Client: Which surface of the target, an HPr family phosphocarrier protein from an Oscillospiraceae bacterium, does this nanobody cover?

Target: MTIRFASVNDIKEFVSIATVQPFSIRVDDGEHCVNATSFMEMCTLDFRKPLAVDAGSAENEAQLALAAQNYIAS

Starting nanobody: QVQLQESGGGLVQAGGSLRLSCAVSGIIVKLYMMYWYRQAPGKQRELVAIIIGDGEIFYADSAKGRFTISRDNTKNTVYLQMDNLKPEDTAVYYCNAKNLDAHYWGQGTQVTVSS

Predicted complex (target, then binder):
Amino acid sequence: MTIRFASVNDIKEFVSIATVQPFSIRVDDGEHCVNATSFMEMCTLDFRKPLAVDAGSAENEAQLALAAQNYIAS
Amino acid sequence: QVQLQESGGGLVQAGGSLRLSCAVSGIIVKLYMMYWYRQAPGKQRELVAIIIGDGEIFYADSAKGRFTISRDNTKNTVYLQMDNLKPEDTAVYYCNAKNLDAHYWGQGTQVTVSS
């Protein structure tokens, strides 16, 4: 799935959501792929771009999409 | 025009200290996430420290306990205090300003730590 943020508080909330998931989540801006549970790593991304989320499986992605619904792009 | 201008780099002996400055014009630093990165020869650029709009601060493991990022909103300037410097801290240090819409980079300042 693809995500976008509108504020720094959105980034913080997404990191909190990712941290409580029972699976690994990575976020990729096309140049850097970072750990979604690290706010510092998330801050290195290019937020002007759509951000690709890798949750390891389609089942994990569906679970994450429900929790992170407000950040899904398009 | 947005400009980020780093200064305060130079040659210092191991165990010494330097204070880097990033003077910013064209944007208000407290409205941006402000970063220090560094890049040693032949290595990838690495994140050192972040200060965000509300004043929260984050450090890379390599910087914790030795480096201090700070911000002076009246001078529109960000600082990196570097203490107990080691030869492995030798790099070009870059200031970076980022928000959700725009990214700006400085030209970099060289820090060289001799043994």

Consultant: It covers helical residues, including V8, K12, F39, M40 and C43, and the loops at F5 to S7 and L45 to R48. Numbering is sequential along each chain, without an antibody scheme. Every structure and binding outcome here is computed rather than measured.

Client: Each mutant builds on the best design so far, the reference. Binder H103, in CDR3, rests against target D46 and R48. Does predicted binding rise after H103S?

Consultant: No, it stays flat, so H103 remains. Serine only grazes R48, which suggests the histidine's contacts add little.

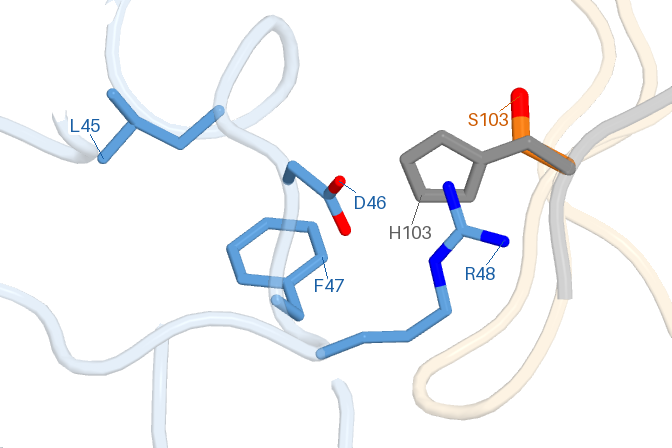
H103S near target L45 to R48, with the old side chain gray, the new one orange and target residues blue. Only one of the repeated predictions is pictured each time, with dashes for its possible hydrogen bonds; the text counts only contacts that most of the models share.

Client: Binder F58, in CDR2, packs against target F39 and M40. Suppose I say F58N would impair recognition. True?

Consultant: True, as predicted. Asparagine keeps M40 but loses F39, and a small polar group probably covers this greasy patch poorly. Binder D54 also loses its salt bridge to target K12, and binder K98 its hydrogen bond to the target's T44 backbone.

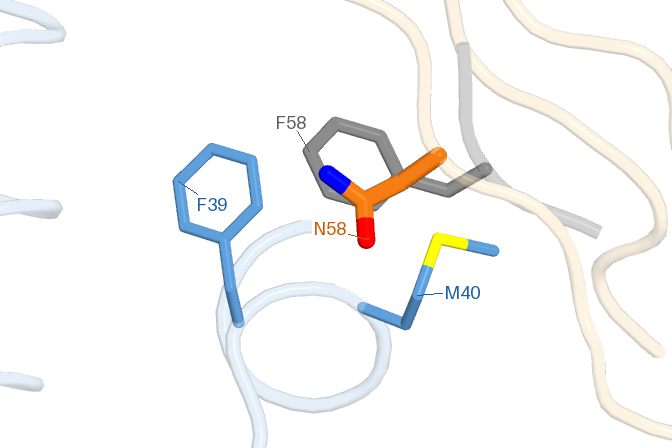
F58N with target F39 and M40.

Client: Binder I52, in CDR2, touches target F39, while A102, in CDR3, skims target R48. Do I52Y and A102E together bring stronger binding?

Consultant: No, predicted binding weakens sharply. No reliable docked arrangement emerges, so there are no contacts to interpret. Tyrosine might crowd the site, but either edit could be responsible.

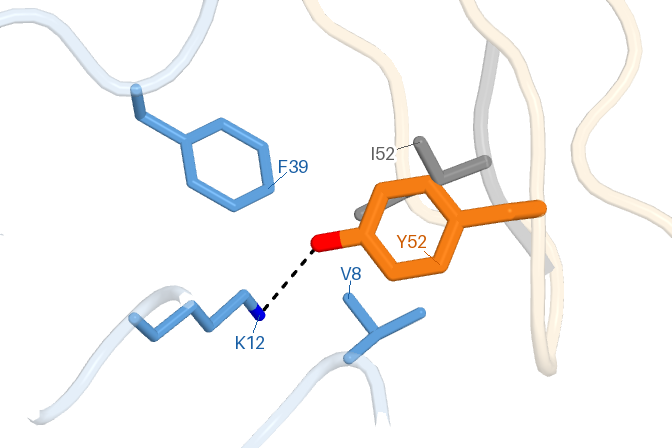
I52Y with target V8, K12 and F39.

Client: Binder Y35, in CDR1, leans on target C43 and hydrogen-bonds to its backbone. With Y35L, is binding tightened or loosened?

Consultant: Tightened, by the look of the prediction, and this becomes the reference. Leucine hardly reaches C43, but binder M33 now packs there. Perhaps removing the bulky ring lets the surfaces settle together, outweighing the lost hydrogen bond.

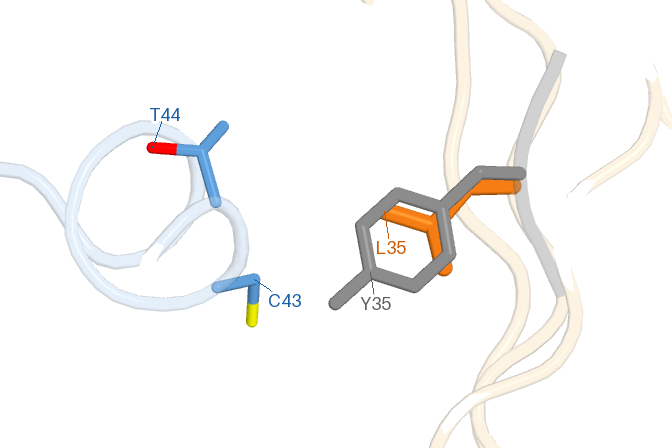
Y35L with target C43 and T44.

Client: Binder D101, in CDR3, brushes target R48. Does binding rise after D101E?

Consultant: No, the prediction stays level. Glutamate also just brushes R48, so the longer acid apparently finds no useful salt bridge.

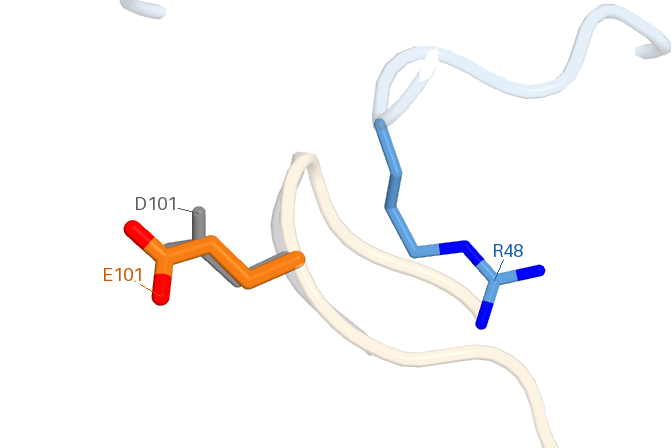
D101E with target R48.

Client: Back to binder F58, lying on target F39 and M40. Would F58S impair recognition?

Consultant: Yes, recognition is expected to suffer. Like asparagine, serine retains only M40, reinforcing the idea that this position needs enough nonpolar bulk to reach F39.

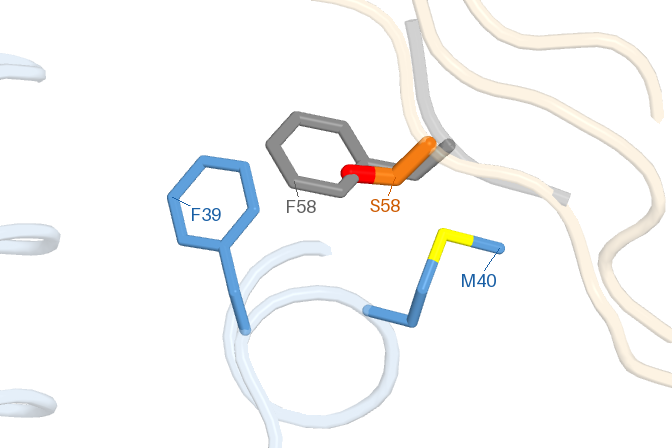
F58S with target F39 and M40.

Client: Binder D54, in CDR2, forms a salt bridge with target K12. Does D54Y bind more strongly than the reference?

Consultant: No, modelled binding weakens. Tyrosine finds no lasting contact with the target, so the charge pairing seems to be surrendered for nothing.

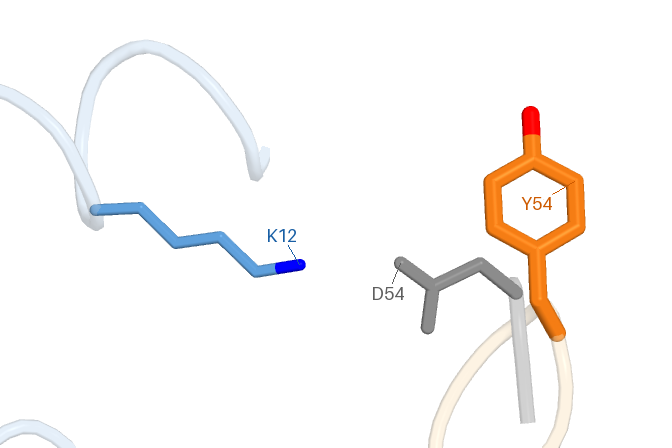
D54Y with target K12.

Client: Binder M33, in CDR1, sits against target V8, C43 and F47. Does M33F tighten or loosen binding?

Consultant: It loosens it, in the prediction. Phenylalanine keeps those partners and adds target I11, but binder L100 loses target F5. The rigid ring may disturb neighboring packing that flexible methionine accommodates.

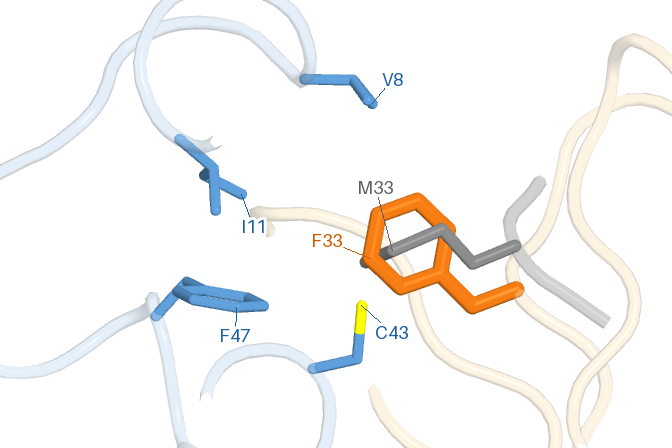
M33F with target V8, I11, C43 and F47.

Client: Is binding higher after F58Y, again replacing the binder's ring on target F39 and M40?

Consultant: No, computed binding is about the same, and F58 stays. Tyrosine holds both contacts, so the ring apparently does the work and the hydroxyl is tolerated.

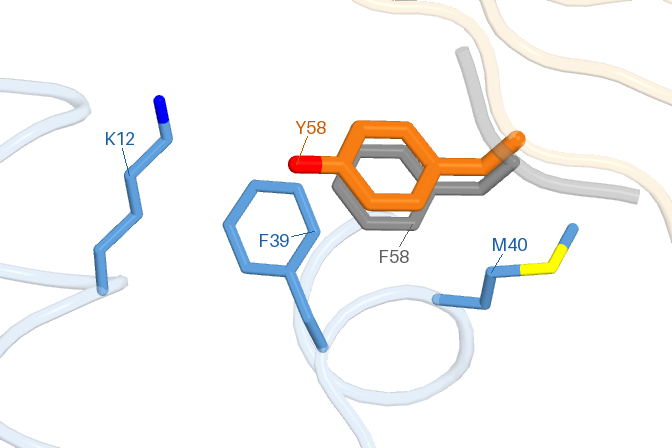
F58Y with target K12, F39 and M40.

Client: Binder Y59, in CDR2, scarcely meets target M40. Is it true that Y59D would impair recognition?

Consultant: Not true; predicted recognition holds steady. Aspartate is just as marginal to M40, probably explaining why such different chemistry matters so little.

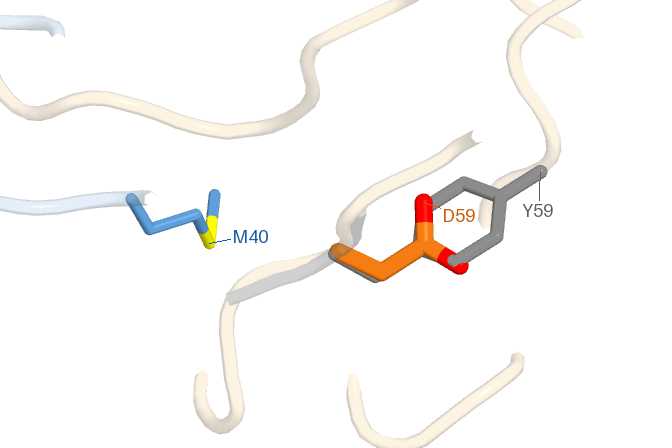
Y59D with target M40.

Client: Binder L100, in CDR3, nestles against target F5, A6, S7 and F47. Does L100T bring stronger binding?

Consultant: No, it is predicted to match the reference, so leucine stays. Threonine keeps those partners and hydrogen-bonds to the A6 backbone, perhaps making up for its smaller nonpolar surface.

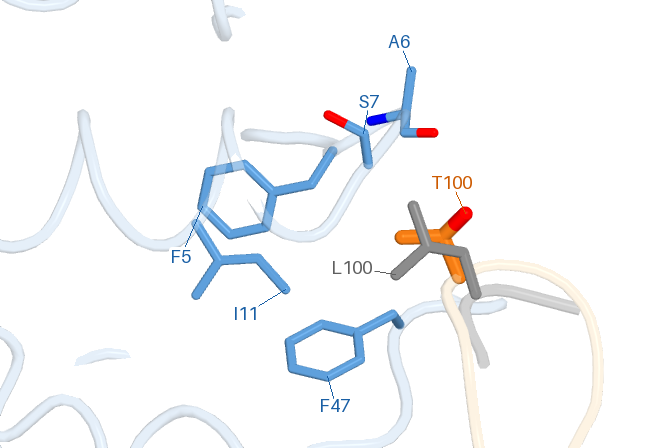
L100T with target F5, A6, S7, I11 and F47.

Client: And with L100E, replacing that same leucine, is binding tightened or loosened?

Consultant: Loosened, going by the model. Glutamate retains only target A6, while binder M33 loses target F47 and binder I52 loses target F39. A charge likely sits badly in this largely nonpolar pocket, unsettling the wider interface.

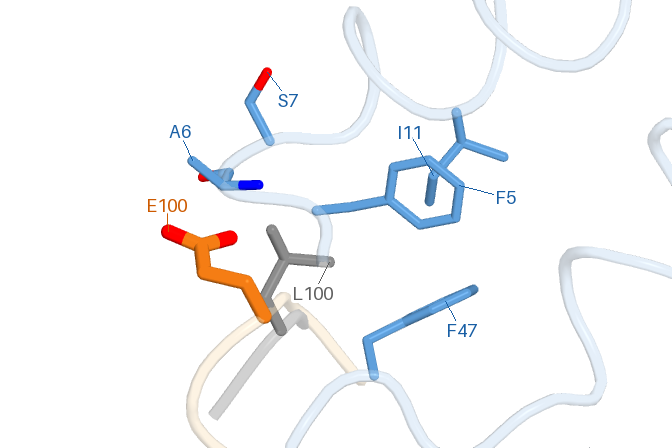
L100E with target F5, A6, S7, I11 and F47.

Client: Binder D101 has only its glancing contact with target R48. Does binding rise after D101I?

Consultant: No, it is expected to stay flat. Isoleucine likewise grazes R48, though binder L100 slips off target A6. The charge at this position seems dispensable.

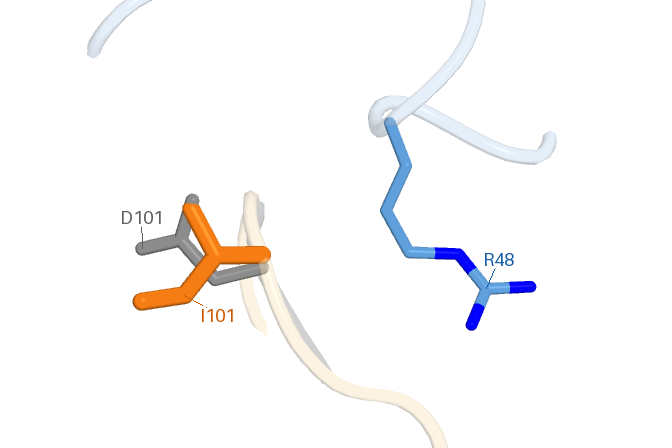
D101I with target R48.

Client: Binder F58 covers target F39 and M40, and binder L100 meets target F5, A6, S7 and F47. Would F58M with L100F impair recognition?

Consultant: No, predicted recognition improves, and both edits enter the reference. Methionine preserves the F39 and M40 contacts. Phenylalanine keeps leucine's partners and reaches target V8 and I11, while binder K98 gains packing on target T44. Fuller pocket filling is plausible, but this mutant cannot divide the credit.

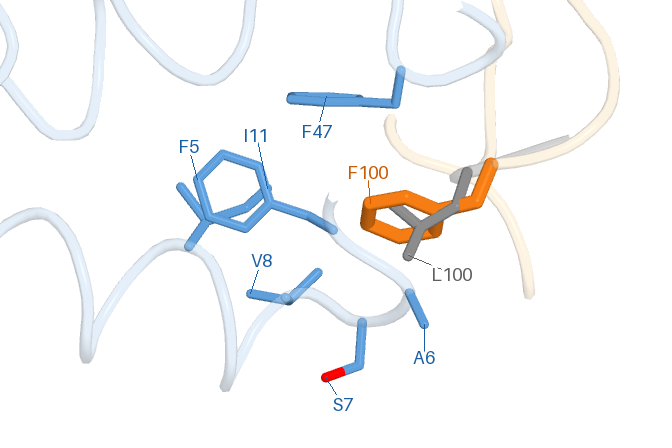
L100F with target F5, A6, S7, V8, I11 and F47.

Client: Binder I52 lies against target F39. Does I52L give stronger binding than the new reference?

Consultant: Yes, stronger binding is predicted, and the edit is kept. Leucine touches the same F39, so the contacts don't explain the gain. Its different branching may simply fit better.

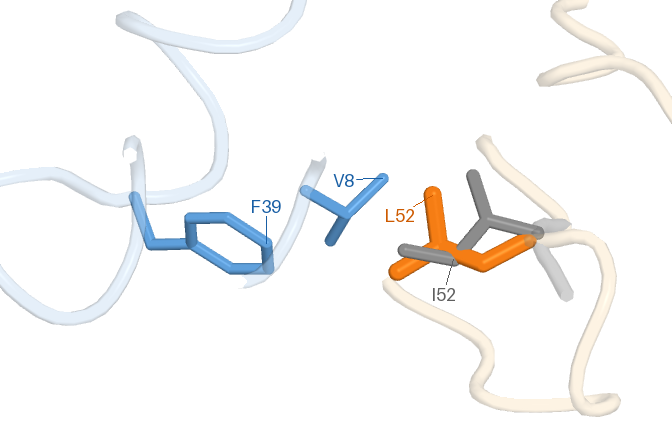
I52L with target V8 and F39.

Client: Binder F100 spans target F5 to V8, I11 and F47. With F100I, is binding tightened or loosened?

Consultant: Loosened, as modelled. Isoleucine misses V8 and I11, and binder K98 stops packing on target T44, although binder I50 gains target C43. With M58 unchanged, this supports a contribution from the ring's reach.

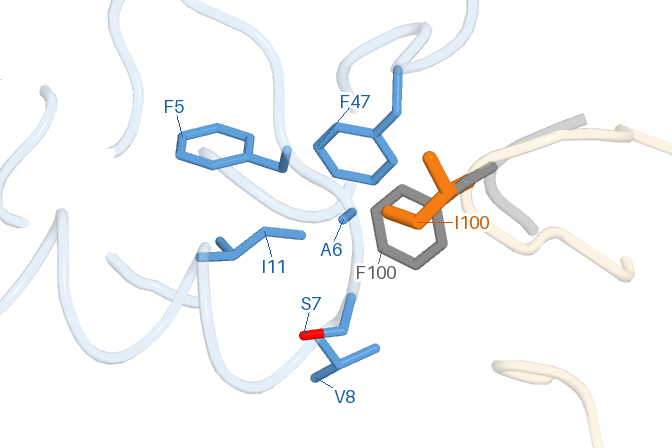
F100I with target F5, A6, S7, V8, I11 and F47.

Client: Binder K98, in CDR3, hydrogen-bonds to the target backbone at C43, T44 and L45, and packs on T44 and F47. Does binding rise after K98M?

Consultant: No, predicted binding falls steeply. Methionine keeps only F47, and binder H103 loses target D46. Lysine's ammonium group probably anchors backbone carbonyls at the helix end, which methionine cannot do despite its similar length.

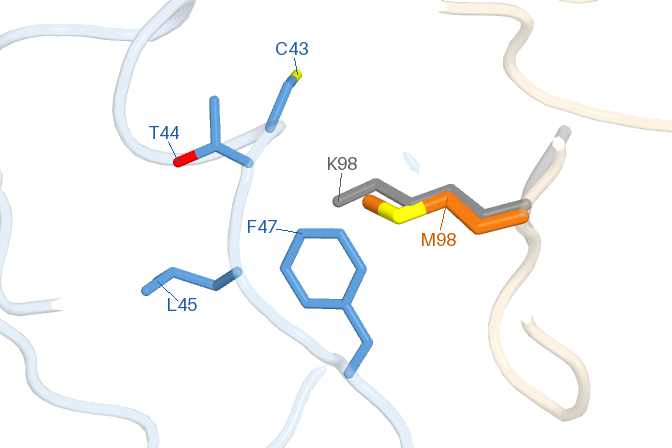
K98M with target C43, T44, L45 and F47.

Client: Which design is best overall?

Consultant: The one carrying Y35L, I52L, F58M and L100F. It is predicted to bind far better than the start, with a confidently modelled interface.

Final nanobody: QVQLQESGGGLVQAGGSLRLSCAVSGIIVKLYMMLWYRQAPGKQRELVAIILGDGEIMYADSAKGRFTISRDNTKNTVYLQMDNLKPEDTAVYYCNAKNFDAHYWGQGTQVTVSS

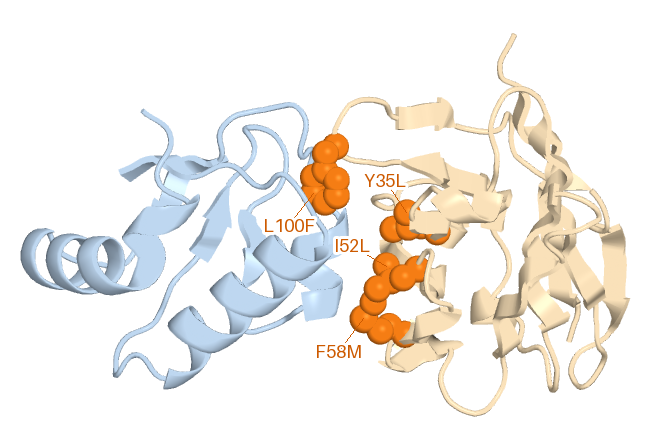
The final complex, with the target pale blue, the binder pale orange and side chains that differ from the start as orange spheres.

Client: So what does this target want from a binder?

Consultant: The predictions favor a lysine anchor amid well-fitted nonpolar packing. Binder K98 should meet the target backbone from C43 to L45. Position 100 does best with phenylalanine reaching target V8 and I11. The target's F39 and M40 patch suits an aromatic or methionine at binder 58, with leucine at 52. Near target C43, methionine is preferred at binder 33 and leucine at 35.

Acidic CDR2 residues suit target K12: replacing D54 with tyrosine costs predicted binding, although E56 supplies the salt bridge in the final model. Binder positions 59, 101 and 103 look tolerant.

The predictions argue against removing the amine at binder 98, small polar residues at 58, glutamate at 100, phenylalanine at 33, and combining I52Y with A102E.